Side-chain recognition between a minibinder and a thioesterase-like protein

The target is a thioesterase-like family protein from Pseudomonadota. All structures and effects described here are computational predictions, judged at the binding interface rather than measured.

Target sequence: MKNLFPYVGKPVVVTEEMCDFNGHMNVNFIKEVFEQGWEFTNQEFGFNDEYLESGFSSFTLEDNYRFKKEFLLGDQVFPAFRLYNVNEKLFHMIGALFDKDGIISAMYETVEGHIDMNQRKIAPMDSERLAKVLAIKKEHDLTGPVPYDIRLKIKDL

Starting binder sequence: GRSPQVERAFEAFQRLKALFQEVRAADNLLDPEFRQALLERLRAIQRAMGLTEEQIERLTRGNRRARTEEEIRSFFAANFRANAGWLRRNFYS

Backbone model:
Amino acid sequence: MKNLFPYVGKPVVVTEEMCDFNGHMNVNFIKEVFEQGWEFTNQEFGFNDEYLESGFSSFTLEDNYRFKKEFLLGDQVFPAFRLYNVNEKLFHMIGALFDKDGIISAMYETVEGHIDMNQRKIAPMDSERLAKVLAIKKEHDLTGPVPYDIRLKIKDL
Amino acid sequence: GRSPQVERAFEAFQRLKALFQEVRAADNLLDPEFRQALLERLRAIQRAMGLTEEQIERLTRGNRRARTEEEIRSFFAANFRANAGWLRRNFYS
Repeated sequence: MKNLFPYVGKPVVVTEEMCDFNGHMNVNFIKEVFEQGWEFTNQEFGFNDEYLESGFSSFTLEDNYRFKKEFLLGDQVFPAFRLYNVNEKLFHMIGALFDKDGIISAMYETVEGHIDMNQRKIAPMDSERLAKVLAIKKEHDLTGPVPYDIRLKIKDL
Repeated sequence: GRSPQVERAFEAFQRLKALFQEVRAADNLLDPEFRQALLERLRAIQRAMGLTEEQIERLTRGNRRARTEEEIRSFFAANFRANAGWLRRNFYS
């Protein structure tokens, strides 16, 4: 199951600070663990400091979170991510939080827009950047079918 | 037709970029007065972005430990990345 999400994040141990009064990991901290997906897009898509200085970035346009099973104080949380789809302007990344038994306990989707920061609008990637991102998508597609329903949508290329 | 929040995000982004470019070009980062002025500009931008004083303290406390020019440059670069990331995630919030 974890092999279906090739970007393996850093495990998190649930601390008391992260819990609500019932001892359940608070939703905001669950969402914070999913923020690890941004580091992988920065590294793999080349959305680094130099690209940003050149005048381009990506912004979150829409996201979706689904919570299937709680995490409790002391539990380990195992985040992992996958590039699900991409077109010339948009990225659709998905993620999962696995428990210690490899069961998906939470699900994440984000649709990011490629932004021309000078024109302040969504813009297509250049052909070199798009080719890099498409190669990553092809690689991720080879891992197998996504194990949960996809709720967000972008146009296919 | 962009919303005021979107306009503020782009403006904060331009201010962060200008600050980071100034830090990269500077030859006087060890001057305490110049360094403090840069830190105050960074904090002003973070307030304009809507970060709380607690968030700002967490992001900027490492300045006290930076001693060399390289460490000071790394501090400002790390803050540029963190603040730019915050703007990207909160674009429509």

The 93-residue binder meets the target mainly through helices 1 and 4. On helix 1, F10 lies against target F59, I115, M117 and R120, and F13 against target L52 and M117, while E7 and R24 form salt bridges with target R120 and E53, respectively. On helix 4, R81 and R89 pair with target D49 and E35, and R88 hydrogen-bonds to target N42, S57, S58 and T60. In the binder's tail, F91 and Y92 rest on target L61.

1. F20N with R88Q may leave the binder about as potent in predicted binding as the starting design. On helix 1, N20 trades packing against target E53 for a hydrogen bond. On helix 4, Q88 loses the bonds to target N42 and S58 but still lies against W38 and F59. Gains and losses may balance, and neither substitution is kept.

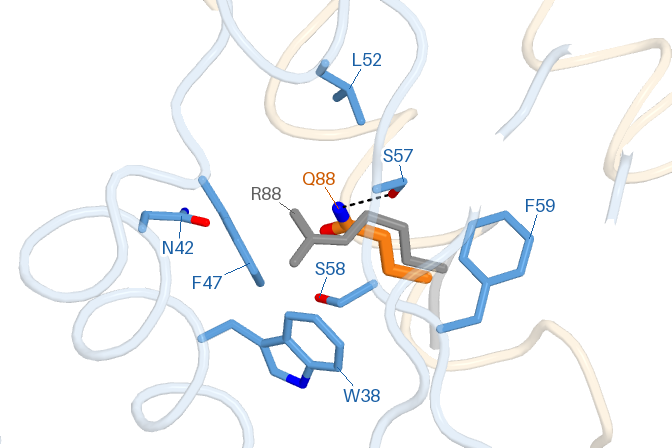
R88Q near target W38, N42, S58 and F59, with the old side chain gray, the new one orange and target residues blue. Here and below, any dashes link polar atoms that lie close in one sampled model; the text goes by what most predictions agree on, which may be fewer bonds.

2. R2N, F10R and R89M together likely make a looser binder, by prediction, than the running best. The variant cannot be placed reliably, so its contacts are unknown. Previously, binder R2 touched target R120, F10 covered a largely hydrophobic patch, and R89 paired with target E35. Burying a charge or losing that salt bridge could each be costly.

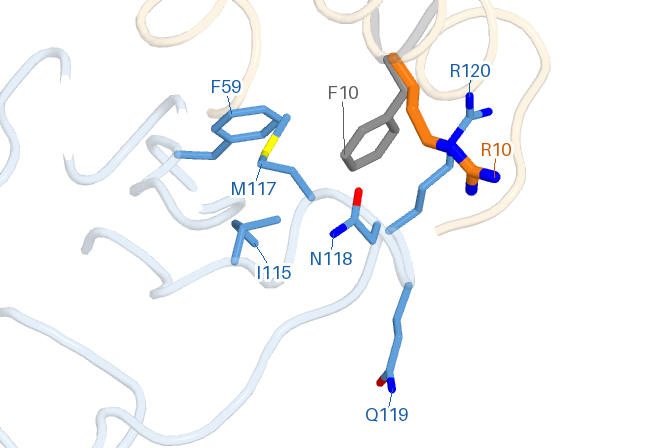
F10R, overlaid on the earlier pose, near target F59, I115, M117 and R120.

3. If L30P and A84M go ahead, the running best is expected to be roughly matched as a binder. Loop position 30 makes no lasting target contact with either residue. On helix 4, M84 packs against target L52, which alanine only grazed, while binder R88 loses its bond to target S57. The starting design stays.

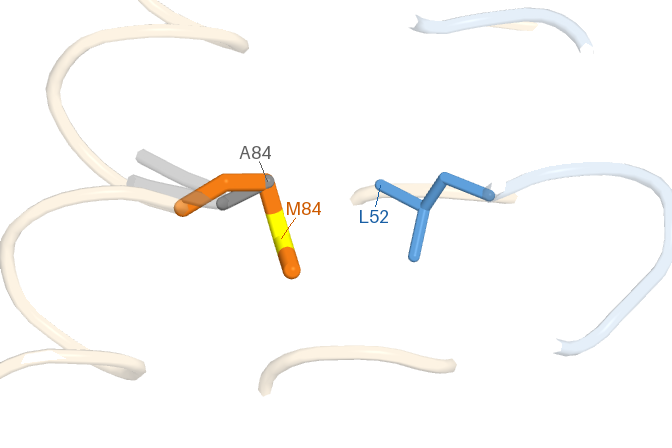
A84M beside target L52.

4. For the F13A, R88K and F91L variant, the interface is predicted to bind worse, and no dependable pose emerges. The substitutions remove aromatic rings from target L52, M117, F59 and L61, and replace a branched hydrogen-bond donor with a simple amine. Any of these could account for the loss.

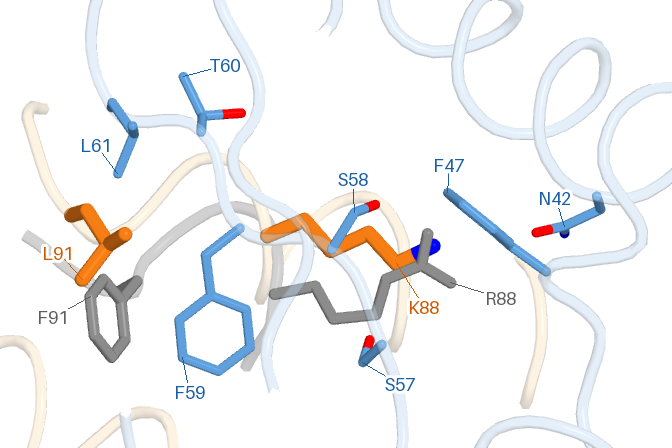
R88K and F91L near target N42, S58, F59 and L61.

5. Following E11D and F13Y, the binder is predicted to bind far more strongly. On helix 1, D11 forms a salt bridge with target R120, which E11 scarcely reached. Y13 keeps the packing against target L52 and M117 and adds hydrogen bonds to the backbone of L52, E53 and G55. A hydroxyl plausibly suits this helix end, where backbone groups often lack partners. Binder Q14 also gains a bond to target N118, although R88 loses some of its own. Both substitutions are carried forward.

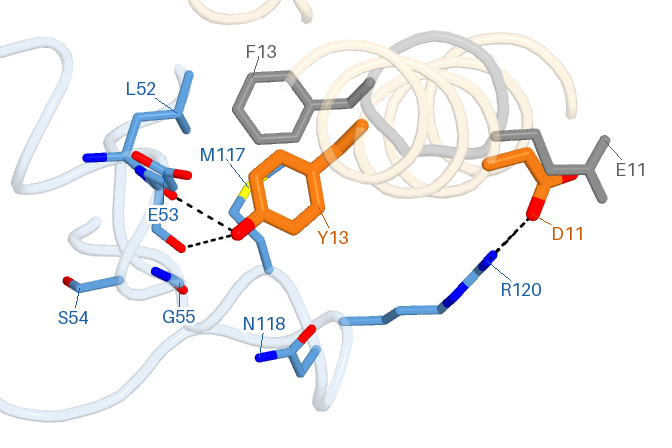
F13Y and E11D near target L52, E53, G55, M117 and R120.

6. A9W, Y13P and F80R may render the binder far less potent in predicted binding. There is no trustworthy pose, but each change carries a risk. Proline removes the tyrosine's contacts and can distort helix 1, tryptophan adds bulk where A9 brushed target F59 and M117, and arginine replaces a ring lying on target D49, L52 and E53.

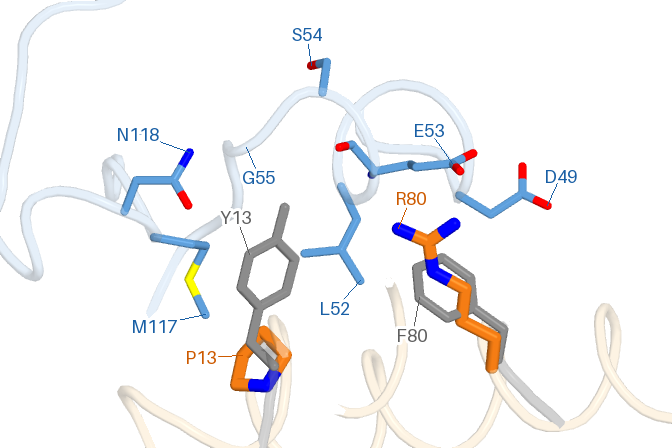
Y13P and F80R, overlaid on the earlier pose, near target D49, L52, E53 and M117.

7. R24K likely makes a looser binder, as modelled, than the running best. Both side chains form a salt bridge from helix 1 to target E53, so the contacts do not explain the difference.

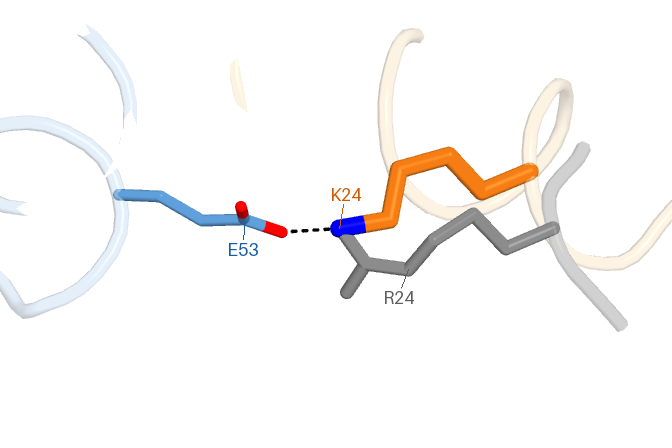
R24K beside target E53.

8. If Y13R and K17R go ahead, the running best is expected to remain much the better binder. The variant's placement is uncertain. Binder K17 only skimmed target E53, whereas Y13 supplied both packing and backbone bonds, so losing the tyrosine is a plausible cause, though it is not isolated here.

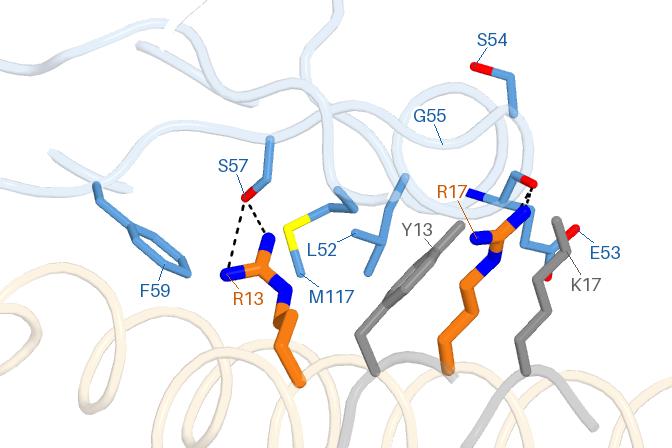
Y13R and K17R near target L52, E53, G55 and M117.

9. For the Y13L variant, the modelled interface binds worse. Leucine still packs against target L52 and M117 and also reaches F59, but the hydrogen bonds to the target backbone disappear, as does the bond from binder Q14 to target N118. Hydrophobic contact alone apparently cannot replace a ring tipped with a hydroxyl.

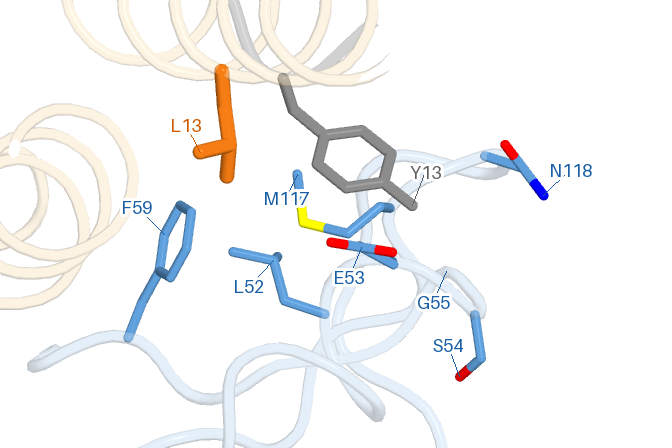
Y13L near target L52, E53, G55, F59 and M117.

10. Following F91A, the binder is predicted to bind more strongly. In the running best, this tail phenylalanine lies against target T60 and D63, whereas alanine sits on F59. Binder R88 regains its bond to the backbone of target S58, and binder K17 and Q21 engage target E53, although Y13 loses its bond to that residue. The smaller side chain may let the tail settle more comfortably. F91A is carried forward.

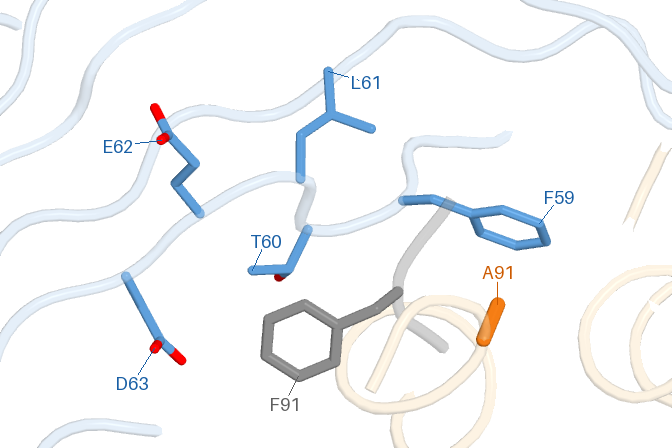
F91A near target F59, T60, L61 and D63.

11. E7Q with A91M may render the binder far less potent in computed binding. Neutral Q7 gives up the salt bridge and hardly meets target R120, while M91 lies on target F59 as alanine did. The missing charge pair offers one explanation, but added bulk in the tail may contribute.

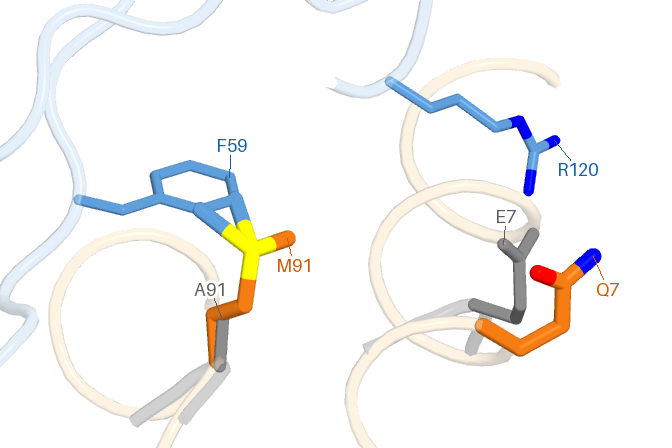
A91M and E7Q near target F59 and R120.

12. A91G likely makes a looser binder, by prediction, than the running best. Glycine loses the contact with target F59, and binder R88 lets go of the backbone of target S58. Alanine's methyl group probably supplies useful packing, and it may also restrain the tail.

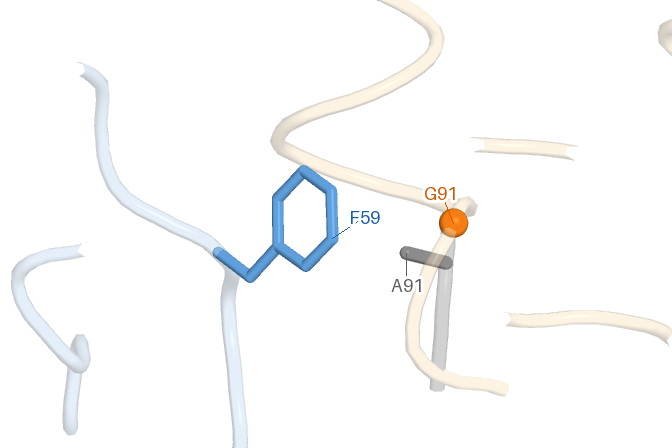
A91G beside target F59.

13. If F10R and Y92F go ahead, the running best is predicted to stay the better binder by a wide margin. No reliable pose is found. Arginine again replaces the ring covering target F59, I115 and M117, and it may repel the neighboring R120. The binder's tail also loses a hydroxyl near target F59 and L61, so F10R cannot take the blame alone.

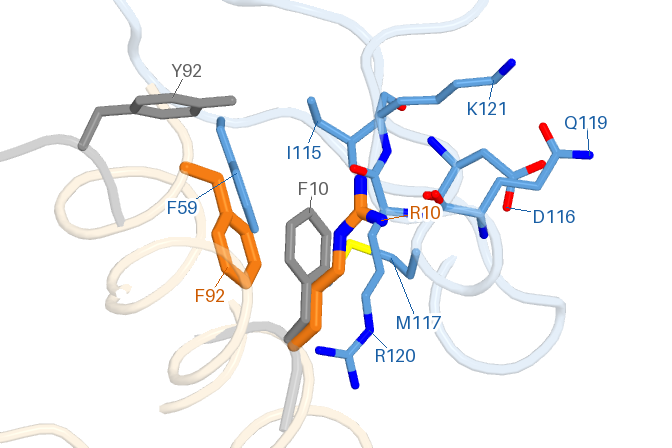
F10R and Y92F, overlaid on the earlier pose, near target F59, I115, M117 and R120.

14. For the F20L, R24K and E54A variant, the interface is computed to bind better. L20 and K24 preserve the packing and salt bridge with target E53, and position 54, on binder helix 3, has no persistent target contact. These contacts do not explain the gain. Since R24K alone was unfavorable earlier, its companions or the changed context presumably matter. All three substitutions are carried forward.

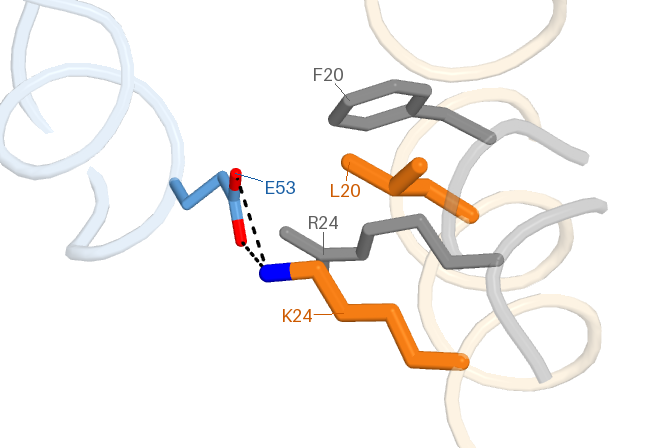
F20L and R24K beside target E53.

15. Following A54E, E69P and I72V, the binder is expected to bind about as strongly as before. These positions on helices 3 and 4 stay essentially clear of the target. Restoring E54 without evident cost hints that F20L mattered more in the previous trial, though it is never tested alone. The running best is unchanged.

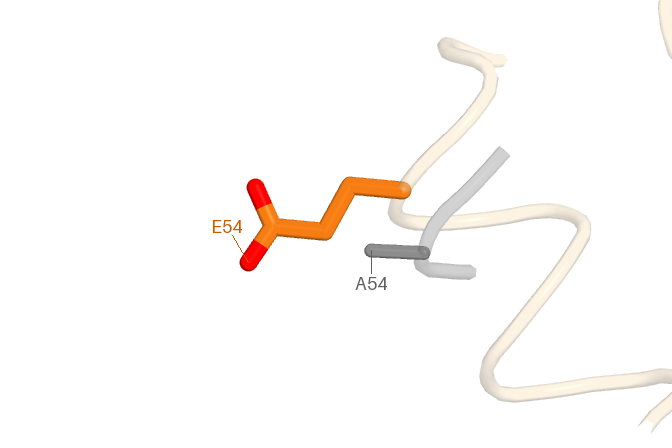
A54E, with no target residue close enough to be drawn.

16. Y13V, R89H and A91T may render the binder far less potent in predicted binding. V13 still touches target L52 and M117 but loses the backbone bonds. H89 exchanges the salt bridge with target E35 for hydrogen bonds to W38 and T60, and T91 stays on target F59. The lost polar contacts may share responsibility.

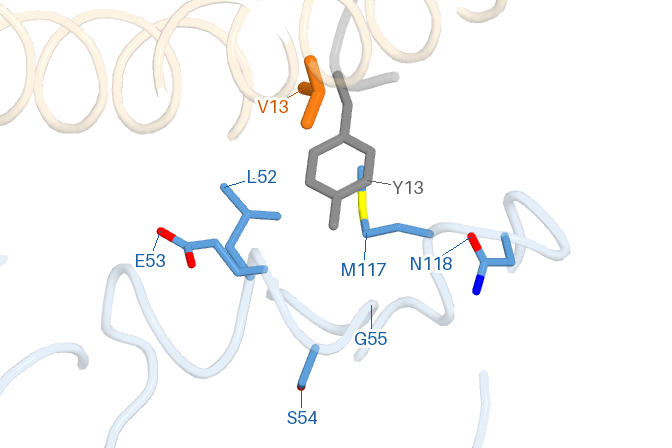
Y13V near target L52, E53, G55 and M117.

The best design overall comes from trial 14. It carries E11D, F13Y, F20L, R24K, E54A and F91A, and it is predicted to bind far better than the start, through a confidently modelled interface.

Final binder sequence: GRSPQVERAFDAYQRLKALLQEVKAADNLLDPEFRQALLERLRAIQRAMGLTEAQIERLTRGNRRARTEEEIRSFFAANFRANAGWLRRNAYS

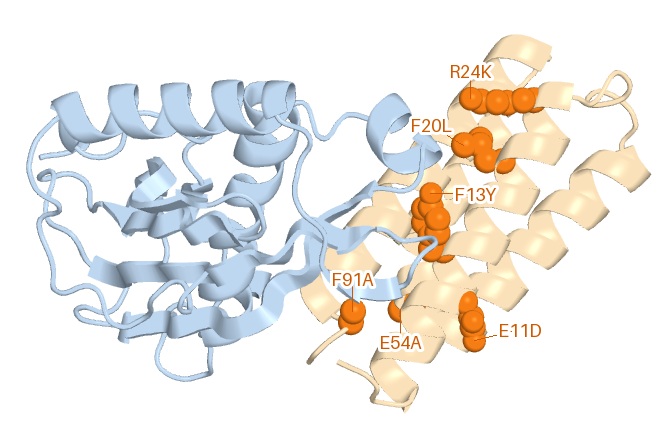
The final complex, with the target pale blue, the binder pale orange and side chains that differ from the start as orange spheres.

The predictions favor an aromatic center on binder helix 1, with F10 on the hydrophobic patch of target F59, I115 and M117, and a tyrosine at 13 that both packs against target L52 and bonds to the nearby backbone. Complementary charges surround this center in the best design: acidic binder residues 7 and 11 face target R120, while basic residues 24, 81 and 89 face target E53, D49 and E35. Binder R88 adds hydrogen bonds around target S58, though glutamine is tolerated there alongside F20N. At binder position 91, alanine fares better than either phenylalanine or glycine.

The predictions disfavor replacing Y13 with an aliphatic residue or making R24K on its own. On the less direct evidence of combined substitutions, they also disfavor arginine at binder position 10 or 13, proline within helix 1, and loss of the charge at 7 or 89.